# Fitting an antibody to a mixed hydrophobic and polar site on ClpS

This site poses a problem of mixed chemistry: helices set hydrophobic side chains among acidic ones, and adjoining loops expose histidines, serines and backbone groups. A binder must cover the hydrocarbon without leaving buried polar atoms unpaired. The target was ClpS, the ATP-dependent Clp protease adapter protein, from Planctomycetia, and the binder was an antibody Fv.

Target sequence: MAASDSAVAEPIVRPIAKKPAPKRPPRYNVILWDDPIHTYDYVIEMMQRLFHHSAIEALKIAEEVDMKGRAVCYTTSKEVAELKRDQIQAYGSDPHSSSPNGSMSASIEPTTA

Starting Fv: VH: QVQLVQSGAEVKKPGSSVKVSCKASGGVLIIYIISWVRQAPGQGLEWMGWILSFKGKTNYAQKFQGRVIITADESSNTAYMELNSLKSEDTAVYYCAKSPLLMRLGGTSIGIGGFDIWGQGTMVTVSS VL: DIVLTQTPLSLPVSLGDQASISCRSSQSLLDSNGNNRLHWYLQKPGQSPKLLIYKASNRASGVPDRFSGSGSGTDFTLKISRVEAEDLGVYFCSQSLQGPPITFGAGTKLELK

This is the structural model for those sequences.
């Protein structure tokens, strides 16, 4: 963290009340990143294979990656998100590309909800 | 397994129109490129045009430009080919065929692969 | 328009023979990605065409390994290592480098002597 520290001394009344929040597991988005090599067919197949998305859901993800440079393709627990990211990055080359450059890129990030 | 099932044979008079349907089953038509190809009796194969339904984009062979209309209906999972101003030389078997979506991410060119699934064909006979 | 010339137009064989069919293109079918946009189909009597080979050398799903495709640029060959009765019919090559229009060869009829 590259934060500057504030040296303002303050008389402290800290809130003492703690409410137990309902325990909710953190949720993580699996992000698929654009590249100029892979085809729509590749992305659609991968989304169906790895995430069991319907054909329409997979198409929407491919279109979003194409148009916006990235898409959330799945939201799940941290450990499952890490596995799915790794599965995307190991999926392999696009057989329909004459110059395959390996797998697409993926990442995870916590949800904002 | 994806299948393409076409509408039945038609007999038409010169100057009229025909509309042939191509219903997909076992798959979702919106993720395919659908082409129409015809074969006159005893002749070879002649490509007419294609549709990319999710972008609403069509492309027609110059020979058919102005006479052919290719459409798709997502709700019925069906593509259509309409050929207007029919002539006797339009007598043929008309096929629909699909190819995978080989358009690259971030690209503008549409790659059409081989036609991996074909409909059974629709005989259209144009006679007076 | 790209013209595809098939030879021979008729190929009489005995069952068990090796068969070889040529497709020559009026211009190179090699795309900017290094793919040969040349495909082979078999049309049996009374049936629609069926894809055998895509992108010059790749067998479509369910196609027996006795079928092989080769060639690049302008010259392409389909070979059948041991002809069976189910292989009889008309073979078409097709190009998808220019679509529109996609074009087909005139066909090669594989028939019994």
């Amino acid at each position: 963290m590259a934060a500057s520290d504030s040296a303002v001394a303050e008389p402290i009344v800290r809130p003492i009340a703690k409410k137990p929040a309902p325990k909710r597991p953190p949720r993580y988005n699996v992000i698929l990143w654009d590249d100029p090599i892979h085809t729509y067919d590749y992305v659609i197949e991968m989304m169906q294979r790895l995430f069991h998305h319907s054909a329409i859901e997979a198409l929407k993800i491919a279109e979003e990656v194409d148009m916006k440079g990235r898409a959330v393709c799945y939201t799940t627990s941290k450990e499952v998100a890490e596995l799915k990211r790794d599965q995307i990055q190991a999926y392999g080359s696009d057989p329909h590309s004459s110059s395959p450059n390996g797998s697409m890129s993926a990442s995870i990030e916590p949800t904002t909800a | 397994q994806v299948q393409l099932v076409q509408s039945g044979a038609e007999v038409k008079k010169p100057g009229s129109s025909v509309k042939v349907s191509c219903k997909a089953s076992g798959g979702v038509l919106i993720i395919y490129i659908i082409s129409w190809v015809r074969q006159a009796p005893g002749q070879g194969l002649e490509w007419m045009g294609w549709i990319l339904s999710f972008k609403g984009k069509t492309n027609y062979a110059q020979k058919f430009q102005g006479r052919v209309i290719i459409t798709a209906d997502e709700s019925s999972n069906t593509a259509y080919m309409e050929l207007n101003s029919l002539k006797s030389e339009d007598t043929a078997v008309y096929y629909c065929a699909k190819s995978p979506l080989l358009m690259r991410l971030g690209g503008t060119s549409i790659g059409i692969g081989g036609f991996d699934i074909w409909g059974q064909g629709t005989m259209v006979t144009v006679s007076s | 328009d790209i013209v595809l010339t098939q030879t021979p137009l008729s190929l009489p064989v005995s069952l068990g023979d090796q068969a070889s069919i040529s497709c020559r293109s009026s211009q190179s079918l090699l795309d900017s990605n290094g793919n040969n946009r040349l495909h082979w189909y078999l049309q049996k009597p009374g049936q629609s065409p069926k894809l055998l080979i895509y992108k010059a050398s790749n067998r479509a799903s369910g196609v027996p390994d006795r079928f092989s495709g080769s060639g690049s640029g302008t010259d392409f060959t389909l070979k059948i290592s041991r002809v069976e009765a189910e292989d009889l019919g008309v073979y078409f090559c097709s190009q998808s480098l220019q679509g529109p229009p996609i074009t087909f060869g005139a066909g090669t009829k594989l028939e019994l002597k």

Every structure and binding outcome here was predicted, and none was measured. Antibody residues are marked HC (heavy chain) or LC (light chain) and numbered sequentially along each chain; unmarked residues belong to ClpS. Each step was compared with the template, the best design up to that point.

## 1. HC Met103Ile

HC Met103Ile ranked about level with the starting design and was set aside. In CDR-H3, both side chains lay against Tyr40, and both residues kept a backbone hydrogen bond with it. One hydrophobic group apparently served as well as the other.

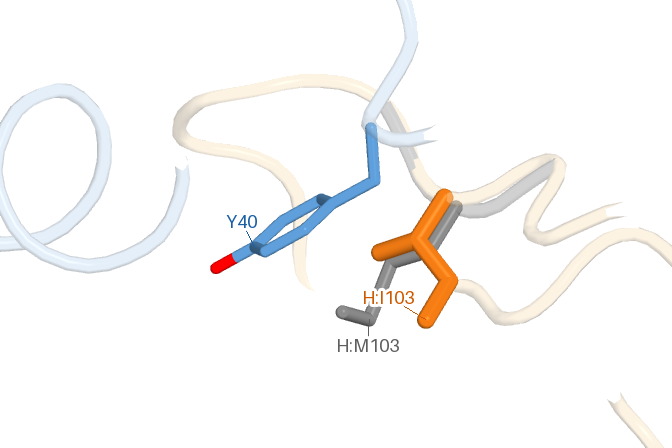
HC Met103Ile beside Tyr40, with the old side chain gray, the new one orange and target residues blue. The close-ups each come from a single predicted structure, whose polar contacts are dashed; the text follows the consensus of the predictions, so the two can differ.

## 2. HC Phe54Arg/Met103Tyr/Arg104Lys

HC Phe54Arg/Met103Tyr/Arg104Lys ranked lower and was dropped. No reliable binding geometry emerged. In the template, HC Phe54 of CDR-H2 covered Tyr40, Leu59 and Glu63, HC Met103 also touched Tyr40, and HC Arg104 skimmed the stretch from Pro36 to Tyr40, along with Ser97. Disturbing the packing around Tyr40 may have been costly, but the changes were not separated.

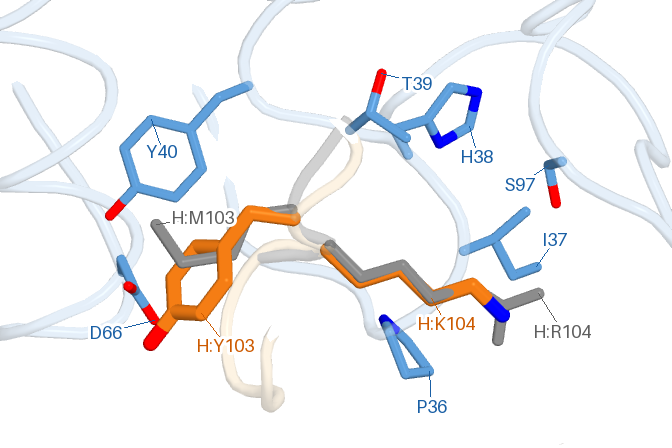
HC Arg104Lys and HC Met103Tyr, with Pro36 through Tyr40, Asp66 and Ser97.

## 3. LC Asn35Ser

LC Asn35Ser left predicted affinity about the same, and the template stood. The CDR-L1 asparagine had hydrogen-bonded to the His96 backbone and rested on Ser98, whereas the shorter serine made no lasting contact. Those interactions seemed dispensable, perhaps because water could replace them.

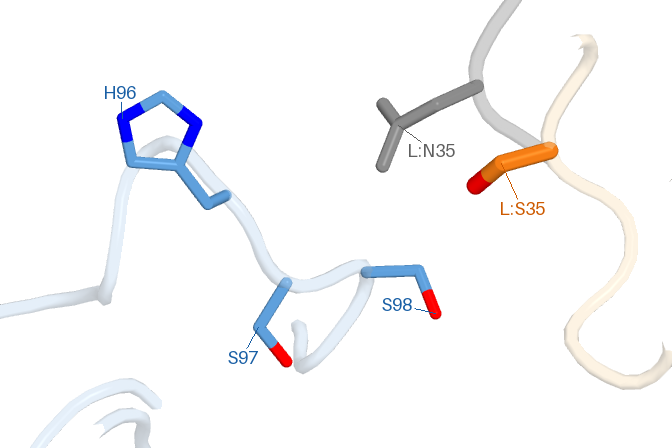
LC Asn35Ser near His96, Ser97 and Ser98.

## 4. HC Ile31Ser/Leu101Gly/Gly107Glu

HC Ile31Ser/Leu101Gly/Gly107Glu was expected to reduce affinity and was discarded. The model could not place this variant confidently. Its changes stripped hydrocarbon from HC Ile31, which had met Ile44, Ala55 and Leu59, and from HC Leu101, which had met Tyr40. They also introduced an acid where HC Gly107 had grazed Asp66. Lost packing, charge repulsion or both could have been responsible.

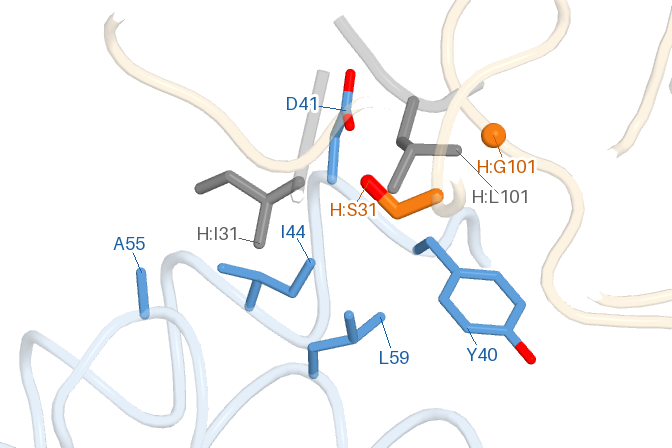
HC Leu101Gly and HC Ile31Ser, with Tyr40, Asp41, Ile44, Ala55 and Leu59.

## 5. HC Ile30Val

With HC Ile30Val the ranking hardly moved, so isoleucine stayed. This CDR-H1 residue had packed against Leu59, while valine, one carbon smaller, only brushed Ile56 and Leu59. The original contact probably contributed little.

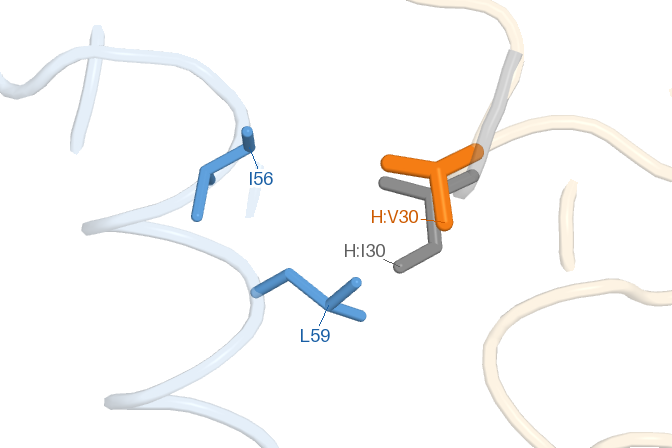
HC Ile30Val beside Ile56 and Leu59.

## 6. HC Ser99Gly/Arg104Lys/Leu105Phe

HC Ser99Gly/Arg104Lys/Leu105Phe was expected to enhance affinity and became the template. HC Leu105 had contacted Tyr40, Val43 and Met104, with a backbone hydrogen bond to His38. Phenylalanine gave up that bond and the Met104 contact, but nestled among Asp34, His38, Thr39, Tyr40, Val43, Ala62, Val65 and Asp66. HC Lys104 settled against Ile37, and HC position 99 made no persistent contact before or after.

Fuller occupation of a pocket by the ring is an attractive explanation, though none of these CDR-H3 changes was tested alone.

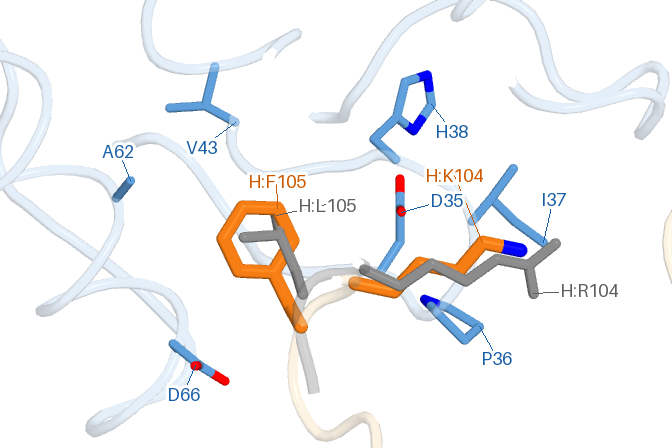
HC Leu105Phe and HC Arg104Lys, with Asp35 through His38, Val43, Ala62 and Asp66.

## 7. LC Gly34Phe

LC Gly34Phe ranked alongside the template and was not retained. Glycine had made no stable contact, and the new CDR-L1 ring merely grazed Ser98, a poor partner for so much hydrophobic surface. Elsewhere HC Phe105 picked up Met104, without evident benefit.

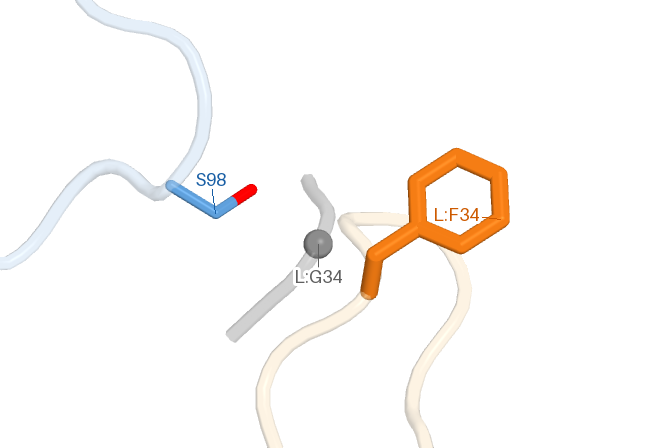
LC Gly34Phe near Ser98.

## 8. HC Leu101Val

HC Leu101Val ranked lower, so leucine remained. Valine preserved the backbone hydrogen bond with Asp41 but no longer packed on Tyr40. Contacts also disappeared between HC Ile30 and Leu59, HC Leu102 and Thr39, and HC Phe105 and Asp34. Leucine's extra reach probably helped seat the surrounding interface.

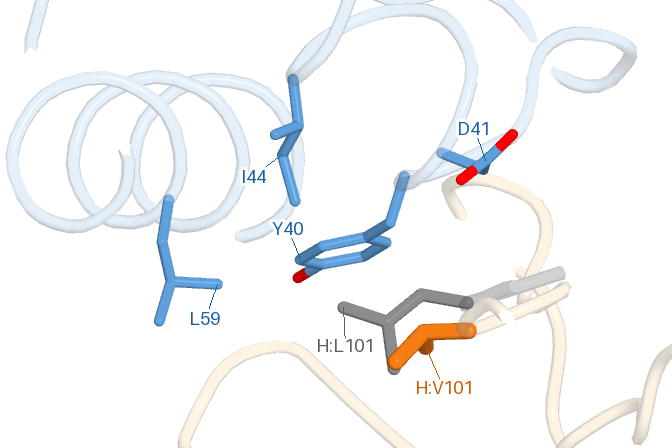
HC Leu101Val, with Tyr40, Asp41, Ile44 and Leu59.

## 9. HC Pro100Tyr/Leu102Pro/Phe105Gln

Affinity was expected to fall with HC Pro100Tyr/Leu102Pro/Phe105Gln, which was rejected. Its placement on ClpS was uncertain. Previously HC Pro100 had rested on Asp41, HC Leu102 on Thr39 and His96, and HC Phe105 in its pocket. Relocating a proline could have reshaped CDR-H3, and glutamine may have suited the pocket poorly, but no single change could be blamed.

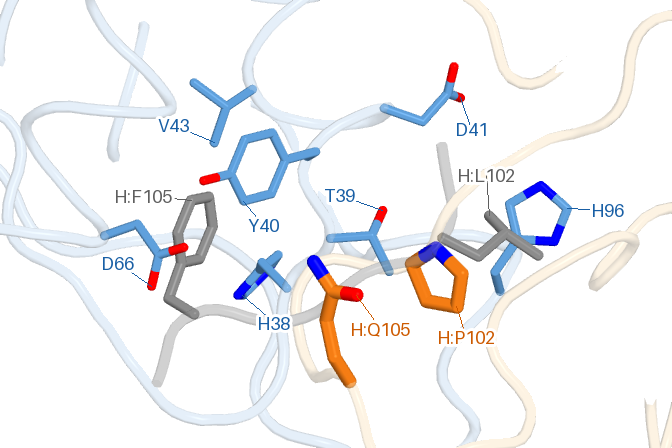
HC Phe105Gln and HC Leu102Pro, with the variant laid onto the template's pose, near His38 through Asp41, Val43, Asp66 and His96.

## 10. LC Gly34Leu

LC Gly34Leu made no appreciable difference to the ranking and was left behind. Neither residue engaged ClpS consistently. As with phenylalanine, the added bulk seemed to find nothing useful to cover.

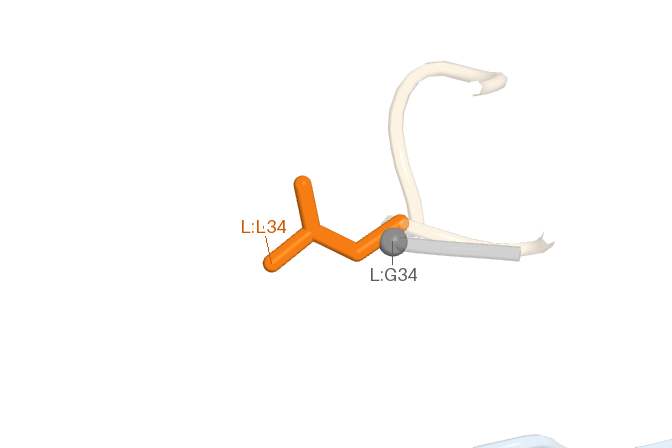
LC Gly34Leu, with the old binder laid onto the new pose and no target residue close enough to draw.

## 11. LC Tyr54Phe

Predicted affinity held roughly steady with LC Tyr54Phe, and the template was kept. This framework tyrosine had only just reached His96, while phenylalanine packed against it. The hydroxyl appeared unnecessary, but the firmer contact brought no clear gain.

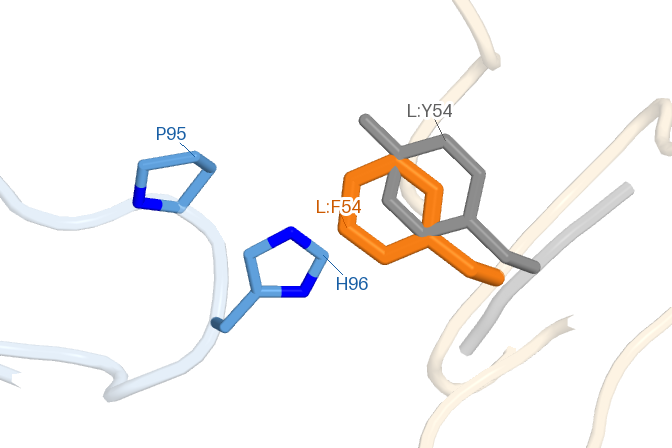
LC Tyr54Phe beside Pro95 and His96.

## 12. LC Tyr54Trp

LC Tyr54Trp ranked higher and was carried forward. Tryptophan covered both Pro95 and His96, where tyrosine had made only glancing contact with the histidine. Proline rings pack well against aromatic faces, and the broader indole probably succeeded by spanning both residues, which phenylalanine had not done.

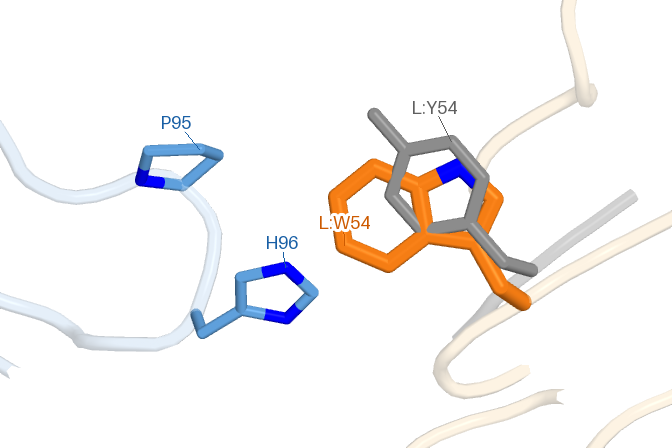
LC Tyr54Trp beside Pro95 and His96.

## 13. HC Met103Ile

Tried on this template, HC Met103Ile was expected to enhance affinity and was adopted. The packing and backbone hydrogen bond with Tyr40 persisted, while HC Leu102 lost Thr39 and HC Lys104 lost Ile37. These contacts did not explain the gain. Branched isoleucine may have steadied a loop that had been altered since step 1, when the same change was neutral.

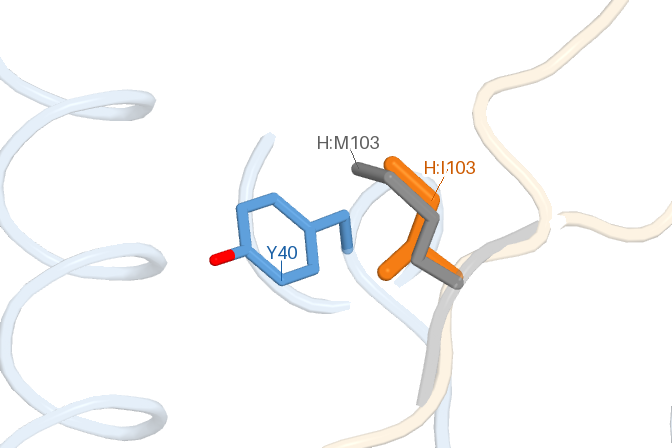
HC Met103Ile beside Tyr40.

## 14. HC Ile30Gln

HC Ile30Gln ranked higher and gave the next template. Glutamine lay against Ile56 instead of Leu59, while HC Val28 regained packing on Ile56 and HC Ile31 on Leu59. Its methylenes could have covered hydrocarbon while the amide stayed solvated, perhaps letting CDR-H1 sit more comfortably than with isoleucine or valine.

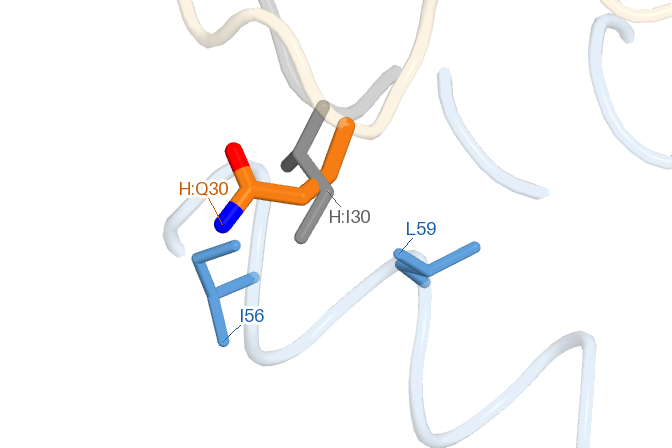
HC Ile30Gln beside Ile56 and Leu59.

## 15. HC Ile103Asn

HC Ile103Asn was expected to reduce affinity sharply and was not kept. Asparagine retained the packing and backbone hydrogen bond with Tyr40, and HC Pro100 even gained contact with His96, so the contacts alone did not account for the drop. Shielding a polar amide from water against the ring may have carried a penalty that methionine and isoleucine avoided.

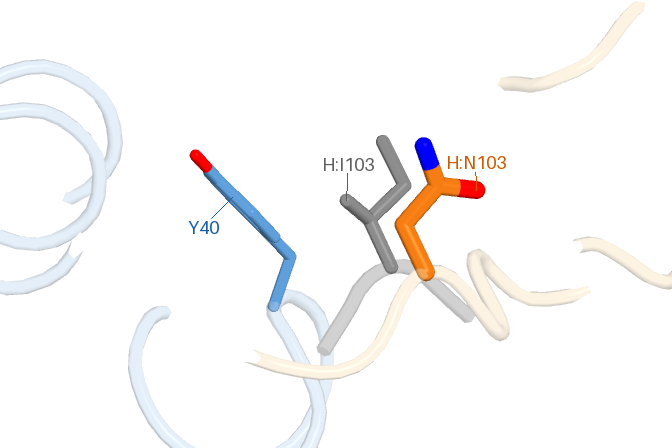
HC Ile103Asn beside Tyr40.

## The resulting design

The best design was the template from step 14, carrying HC Ile30Gln/Ser99Gly/Met103Ile/Arg104Lys/Leu105Phe and LC Tyr54Trp. It ranked far higher than the start, with a confidently predicted interface.

Final Fv: VH: QVQLVQSGAEVKKPGSSVKVSCKASGGVLQIYIISWVRQAPGQGLEWMGWILSFKGKTNYAQKFQGRVIITADESSNTAYMELNSLKSEDTAVYYCAKGPLLIKFGGTSIGIGGFDIWGQGTMVTVSS VL: DIVLTQTPLSLPVSLGDQASISCRSSQSLLDSNGNNRLHWYLQKPGQSPKLLIWKASNRASGVPDRFSGSGSGTDFTLKISRVEAEDLGVYFCSQSLQGPPITFGAGTKLELK

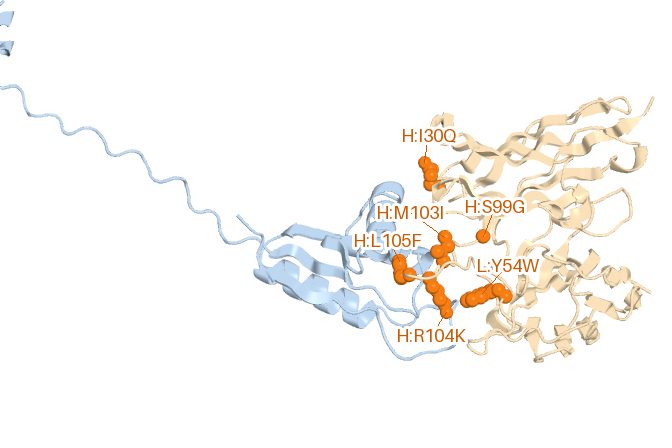
The whole final complex, with ClpS pale blue, the Fv pale orange and side chains that differ from the start as orange spheres.

## What this target wants

The predictions favored hydrophobic packing around Tyr40: leucine at HC 101 and isoleucine at HC 103, anchored by their backbone hydrogen bonds to Asp41 and Tyr40, respectively. HC Phe54, HC Ile31 and the pocket-filling HC Phe105 extended this core across the helices, although their individual contributions were never isolated.

Around that core, the models preferred a broad aromatic at LC 54 over Pro95 and His96, and glutamine at HC 30 beside Ile56. Bulk at LC 34 added nothing, and the hydrogen bond from LC 35 was expendable. The clearest things to avoid were shortening HC 101 and placing a small polar side chain at HC 103, both of which lowered predicted affinity even with the backbone hydrogen bonds intact.